Target, a DUF6894 domain-containing protein from Alphaproteobacteria: MAYTLMPLFFFNVFNDAVTMDDEGAELVDAQAARAHAVKNARSLAAECVLHGYFIASNRIEIEDENRVVVDTVRFDEAVDLRP

Starting binder, a nanobody (VHH) of 126 residues: QVQLVESGGGLVQAGDSLRLSCAASGRLSSNYQYGWFRQALGKEREFVAVIILFFGRTYYTDSVKGRFTISRDNAKNTVYLQMNSLKPEDTAVYYCARSRLMLLFFTDDPDDYGYWGQGTQVTVSS

Here is the predicted structure of the unmutated complex.
């Protein structure tokens, strides 16, 4: 029997607090994990903007199944800041 | 993985209130979106209400706005749907669901929900 195994990723939010992802989610690869993190970072940033601020260095860290950070999405990477 | 168990359905008359409960097998995680969908006989499952726990933000389908309220009790690992001023058109099996992934933006697409309860019947007679 063969199952298609998808890697497990954890998405930890670093803003005015640290919110660790205890469950994780299976995604096809690291690129899919990054795309997901970008969408969520944009939603977090939009909420901040509704309250009158934006913190460029806030981020979502992506960990693999061994809890090793494999990617980081900063809010100023997720949102294109224009002069 | 999470298991969801709905309760609180029943037979009521138009104008009555009911509160549905969705007990989760583990802690309600703030990274996820929890919601209620319903399926009337012969129809497709439709979005009713959702709460994004991270913000405490709620969204409702137009036909229930002002009558239904989604809420949670983190101590009991439970999400609620308070249904007031019930109408015969609210008759359906009500399903509790949780998003498959971390989801901090609104979606009414059932495909974004990976965990579902078995449903509880709500029947509203005129």
């Amino acid at each position: 029997m063969a199952y298609t195994l998808m890697p497990l990723f954890f998405f930890n939010v670093f803003n005015d607090a640290v919110t660790m992802d205890d469950e994780g989610a299976e995604l096809v690869d690291a690129q899919a994990a990054r795309a997901h993190a970008v969408k969520n970072a944009r939603s977090l940033a939009a909420e901040c903007v509704l309250h009158g601020y934006f913190i460029a260095s806030n981020r979502i860290e992506i960990e693999d199944e061994n809890r090793v950070v494999v990617d980081t999405v900063r809010f100023d990477e997720a949102v294109d800041l224009r002069p | 993985q999470v298991q969801l168990v709905e309760s609180g359905g029943g037979l009521v008359q138009a104008g009555d209130s009911l509160r549905l409960s969705c007990a989760a097998s583990g802690r309600l995680s703030s990274n996820y979106q929890y919601g209620w969908f319903r399926q009337a006989l012969g129809k497709e499952r439709e979005f009713v209400a959702v709460i994004i726990l991270f913000f405490g933000r709620t969204y409702y389908t137009d036909s229930v706005k002002g009558r239904f309220t989604i809420s949670r009790d983190n101590a009991k690992n439970t999400v609620y749907l308070q249904m007031n001023s019930l109408k015969p058109e609210d008759t359906a099996v009500y399903y509790c669901a949780r998003s498959r992934l971390m989801l901090l933006f609104f979606t009414d697409d059932p495909d974004d929900y990976g965990y579902w309860g078995q449903g509880t019947q709500v029947t509203v007679s005129s």

The site combined strand residues F11 and V13 of the target, a loop region spanning N15 to L27, and a helical face bearing H36, K39, N40, S43, L44 and E47. Residues were numbered sequentially along each chain, not by an antibody scheme. All structures were predicted, and every binding outcome was computed from them rather than measured.

In the starting model, the binder's CDR3 laid L101 against target A25, L27 and H36, M102 against F11 and N40, L104 against N40 and L44, and F105 against K39 and N40. Its backbone hydrogen-bonded to the helix, and R98 formed a salt bridge with target E23. From CDR2, F54 rested on target T19 and L44, F55 rested on L44 and E47, and R57 paired with E47. From CDR1, Y32 lay against target E23.

With Y32->N, the first candidate was predicted to grip the target about as well as the starting design. The smaller CDR1 side chain lost the packing on target E23 and found no stable partner, while binder M102 picked up target I60. The tyrosine's contact therefore appeared dispensable, and the substitution was not kept.

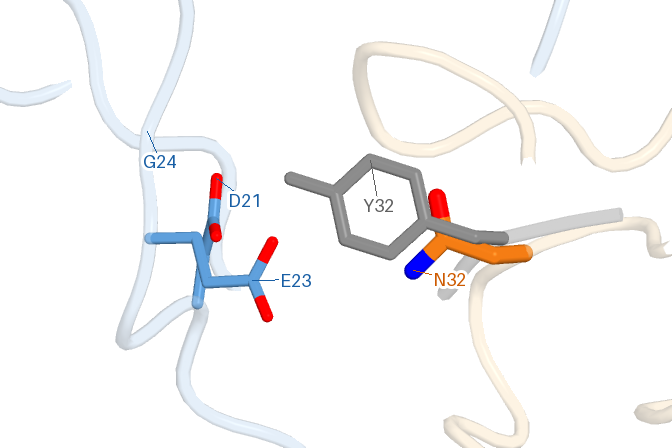
Y32->N near target D21, E23 and G24, with the old side chain in gray, the new one in orange and target residues in blue. Dashes in these pictures mark polar contacts in a single prediction; only those that persist from model to model count as bonds in the text.

The S30->Q variant engaged the modelled target about as strongly as the best design so far and was set aside. Serine at this CDR1 position only grazed target T19, and glutamine made no lasting contact, so little was at stake.

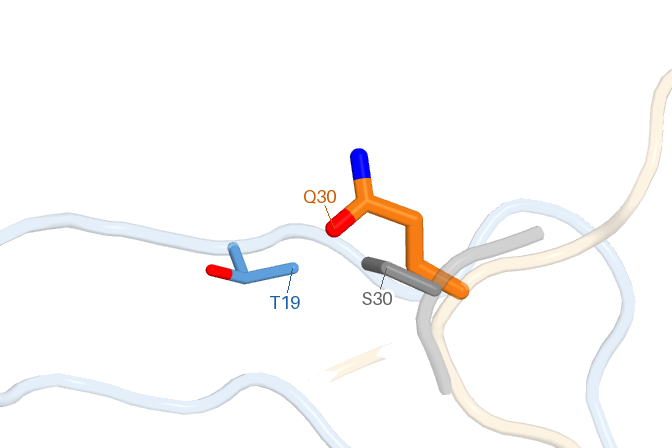
S30->Q beside target T19.

According to the structural model, F105->S left binding essentially unaffected. The CDR3 ring's packing on target K39 and N40 gave way to a marginal contact with E47, and the pose shifted. Binder S29 gained a hydrogen bond to target T19, while N31 bonded to N15 and packed on V13. Against this, binder F54, R98 and L101 lost target L44, E23 and A25, respectively. Gains and losses may have cancelled, and F105 was retained.

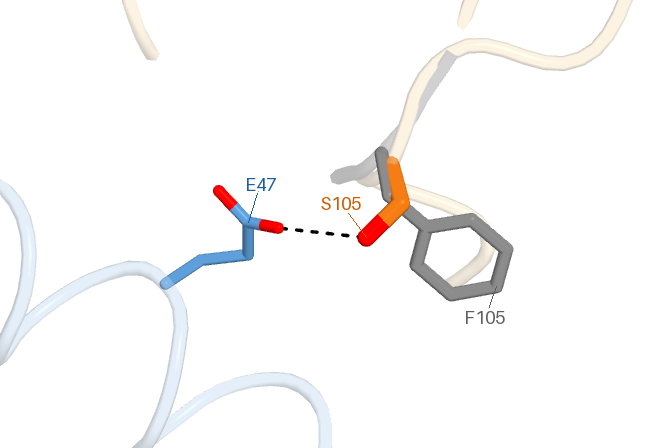
F105->S and target E47, with the old binder superposed on the new pose.

Candidate F105->Q showed no appreciable change in computed affinity. Glutamine merely brushed target S43, and the pose again moved, shedding the same contacts of F54, R98 and L101. Hydrogen bonds from binder S29 to target T19, and from N31 to N15 and T19, plausibly compensated. The starting design remained the reference.

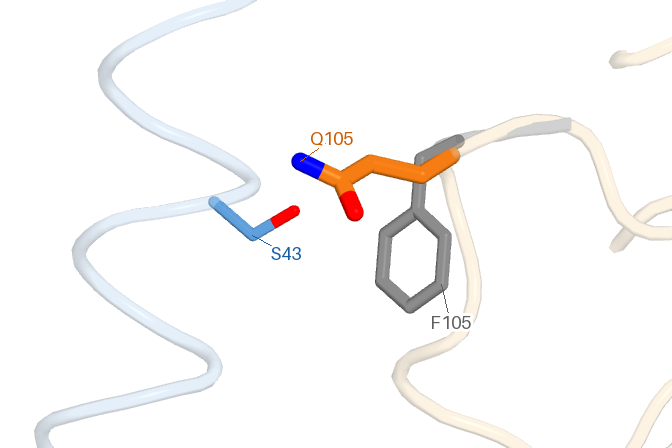
F105->Q and target S43, with the old binder superposed on the new pose.

With F55->K, the predicted grip was about the same. This CDR2 position exchanged packing on target L44 and E47 for a salt bridge with D16, and binder N31 gained a hydrogen bond to the backbone of target F11. The polar contacts seemed to make up for the ring without improving on it, and the substitution was dropped.

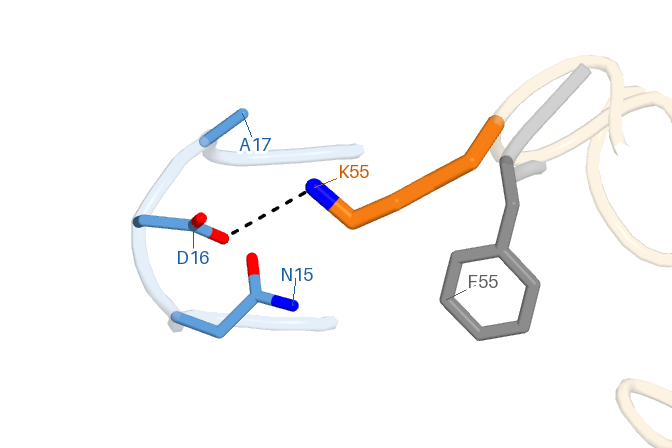
F55->K near target N15, D16 and A17, with the old binder overlaid on the new pose.

The F105->V variant was predicted to engage the target about as strongly as the best design so far. Valine lost the packing on target K39 and N40 and scarcely reached S43, while binder Y115 came to rest on target E23. The ring was apparently replaceable in this background, although valine offered no advantage and was not adopted.

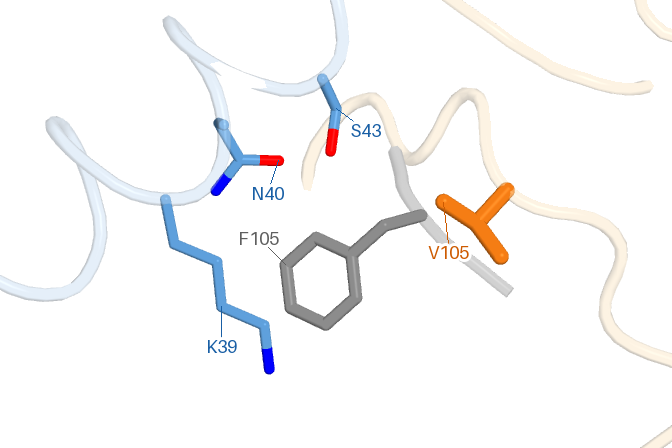
F105->V near target K39, N40 and S43.

In the model, N31->G increased binding, and this candidate became the best design so far. The CDR1 asparagine had only skimmed target F11, T19, M20 and D21. Glycine made no stable contact itself, but binder M102 now packed on D21. Removing a poorly engaged side chain may have given CDR3 room to settle against the target loop.

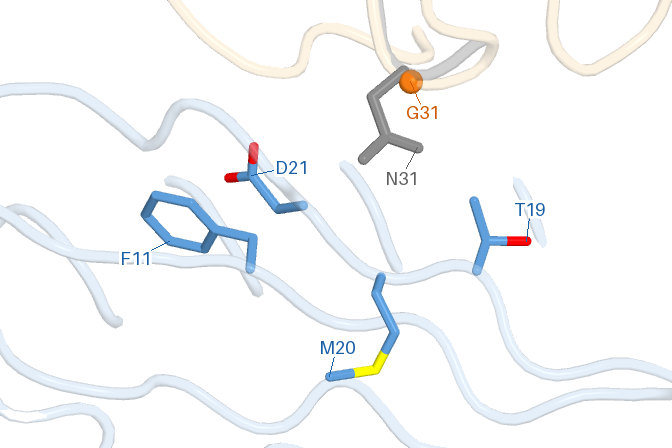
N31->G facing target F11, T19, M20 and D21.

Candidate M102->L, built on the G31 design, showed a loss in predicted affinity and was discarded. Leucine preserved the packing on target F11 and V13 and the backbone hydrogen bonds to H36 and N40, but it packed on N40 in place of D21. The shorter, branched side chain probably reached the loop less well than methionine.

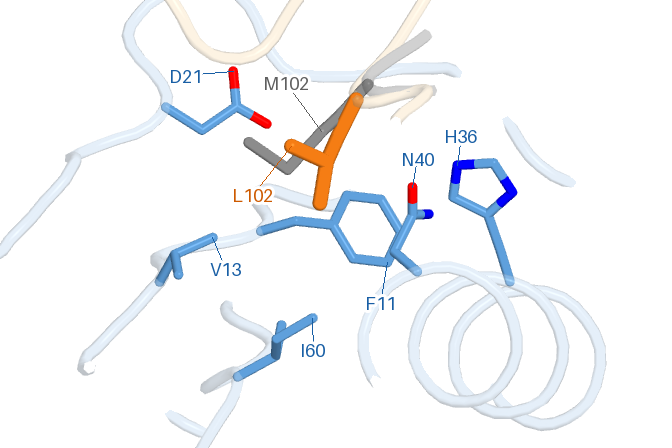
M102->L among target F11, V13, D21, H36, N40 and I60.

With L104->F, the binder was predicted to grip the target better, and the substitution was carried forward alongside G31. The CDR3 ring kept leucine's packing on target N40 and L44 and extended to V13. The backbone hydrogen bond to N40 survived, though that to S43 did not, and target T19 passed from binder F54 to M102. Covering the hydrophobic surface between strand and helix appeared to outweigh the lost bond.

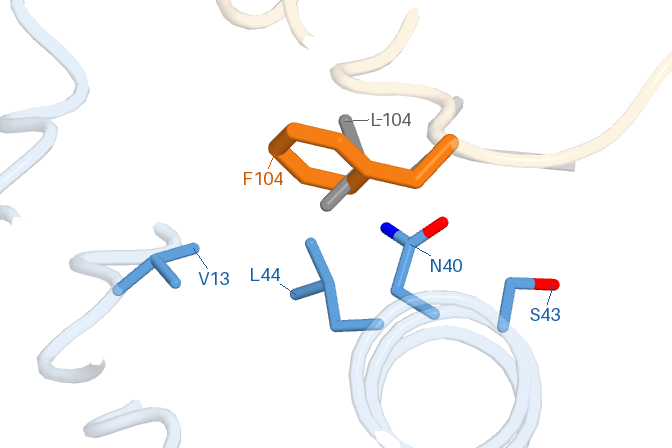
L104->F among target V13, N40, S43 and L44.

The G31->Y variant engaged the target less strongly in the model than the best design so far, and G31 stayed. Where glycine barely met target T19, tyrosine packed on F11, V13, T19 and D21 and hydrogen-bonded to the backbone of F11, V13 and T19. However, binder M102 lost T19 and D21 while gaining N40, and binder Y32 lost a hydrogen bond it had acquired to D21. Despite its own contacts, the bulky residue seemed to compete with CDR3 for the same surface.

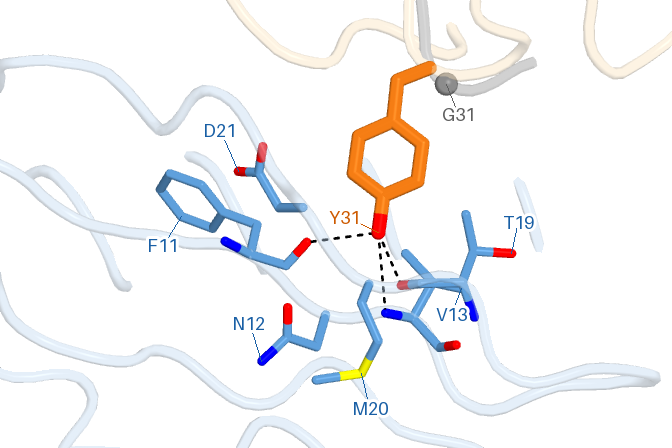
G31->Y against target F11, N12, V13, T19, M20 and D21.

According to the prediction, R57->N decreased binding. The CDR2 arginine had formed a salt bridge with target E47, which the short, neutral asparagine hardly reached. Loss of that charge pair was the likely cause, and R57 was retained.

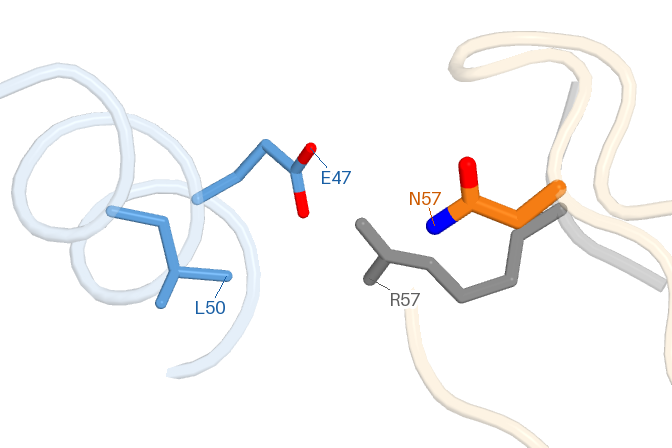
R57->N near target E47 and L50.

Candidate F105->Q, now made in the design carrying G31 and F104, showed a loss in computed affinity and was not kept. Packing on target K39 and N40 dwindled to glancing contacts with K39 and S43, and binder M102 lost target T19. The earlier tolerance of glutamine had coincided with new hydrogen bonds from binder N31, which G31 had no side chain to supply. That difference might explain why the ring now mattered.

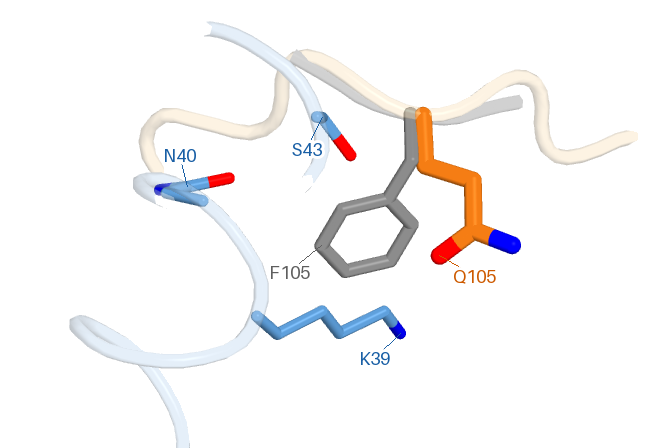
F105->Q near target K39, N40 and S43.

With M102->L in this same background, the modelled grip was worse, and methionine stayed. Leucine held target F11 and D21 and both backbone hydrogen bonds, but lost T19. In both leucine candidates a contact with the target loop had disappeared, suggesting that this position needed more reach.

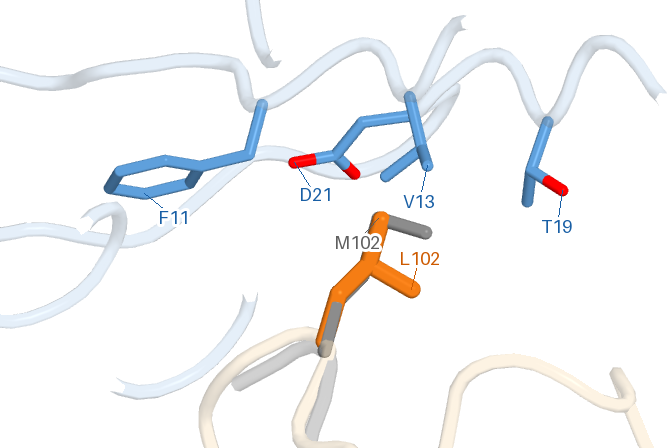
M102->L near target F11, V13, T19 and D21.

The M102->F variant was predicted to engage the target more strongly than the best design so far and replaced it. Phenylalanine retained the packing on target F11, T19 and D21, added V13 and M20, and preserved the backbone hydrogen bonds to H36 and N40. A broad, nonpolar ring seemed to fill the space between strand and loop more completely, outweighing the loss of the hydrogen bond from binder Y32 to target D21.

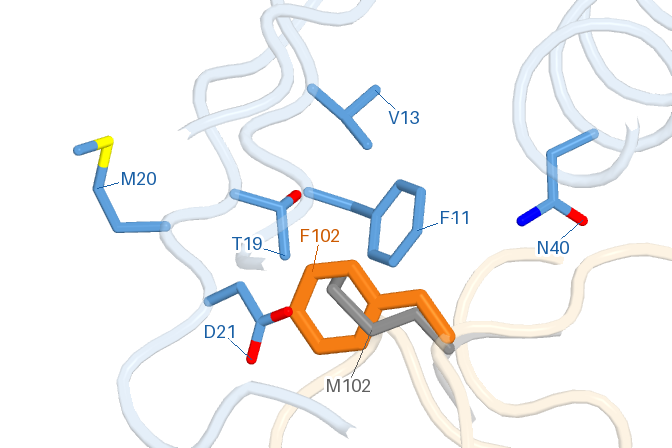
M102->F among target F11, V13, T19, M20, D21 and N40.

According to the structural model, F102->Y decreased binding, so F102 was kept. Tyrosine hydrogen-bonded to the backbone of target M20 and still packed on T19 and D21, but no longer on F11, V13 or M20. Binder L103 gained a contact with target H36. Accommodating the hydroxyl probably drew the ring off the hydrophobic strand residues, at a cost the new contacts did not repay.

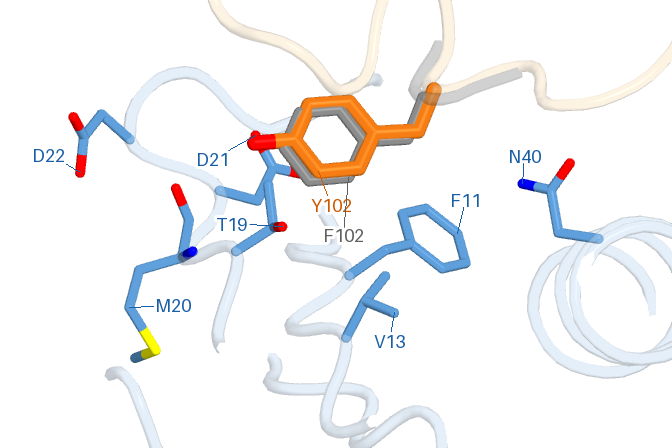
F102->Y among target F11, V13, T19, M20, D21, D22 and N40.

Candidate F104->L, a reversion, showed a large loss in predicted affinity and was discarded. Leucine restored the backbone hydrogen bond to target S43 but gave up V13. Binder F54 gained target V13 and T19, whereas F102 lost T19 and M20, and binder R100 lost a hydrogen bond to the backbone of target E26. These wider changes suggested that F104 also helped to seat the rest of CDR3.

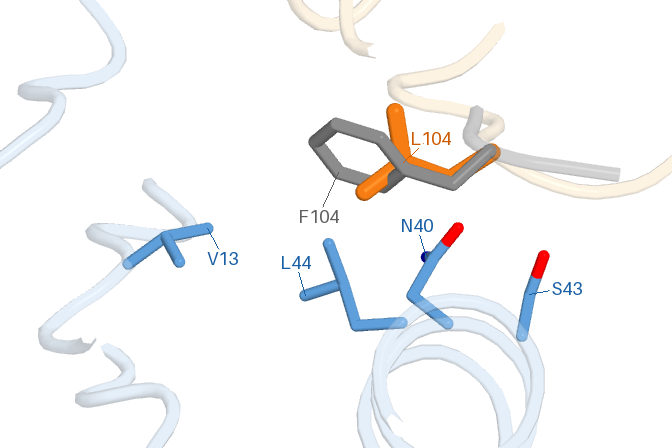
F104->L among target V13, N40, S43 and L44.

The best design overall carried N31->G + M102->F + L104->F. It was predicted to bind far better than the starting nanobody, and its interface was modelled with confidence.

Final sequence: QVQLVESGGGLVQAGDSLRLSCAASGRLSSGYQYGWFRQALGKEREFVAVIILFFGRTYYTDSVKGRFTISRDNAKNTVYLQMNSLKPEDTAVYYCARSRLFLFFFTDDPDDYGYWGQGTQVTVSS

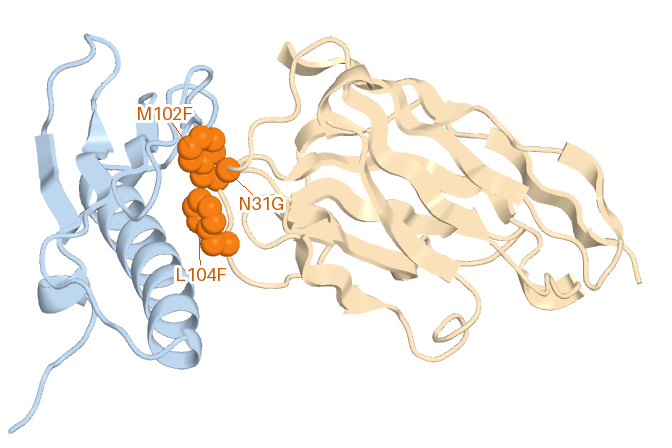
The final complex, with the target in pale blue, the binder in pale orange and side chains that differ from the start as orange spheres.

Taken together, the predictions favored an interface centered on two CDR3 phenylalanines. Binder position 102 did best with a nonpolar ring covering target F11, V13 and T19 to D21, and position 104 with a ring spanning V13, N40 and L44, both anchored to the helix by backbone hydrogen bonds. Glycine was preferred at position 31, apparently leaving room for CDR3. Arginine was favored at 57 opposite target E47, as was phenylalanine at 105 beside K39 once G31 and F104 were present. Binder F54, R98, R100 and L101 also contacted the target but were never varied, while positions 30, 32 and 55 each tolerated the one substitution tried in the starting design. The models argued against leucine at 102 or 104, a ring hydroxyl at 102, bulk at 31 and loss of the charge at 57, even where such changes brought new hydrogen bonds.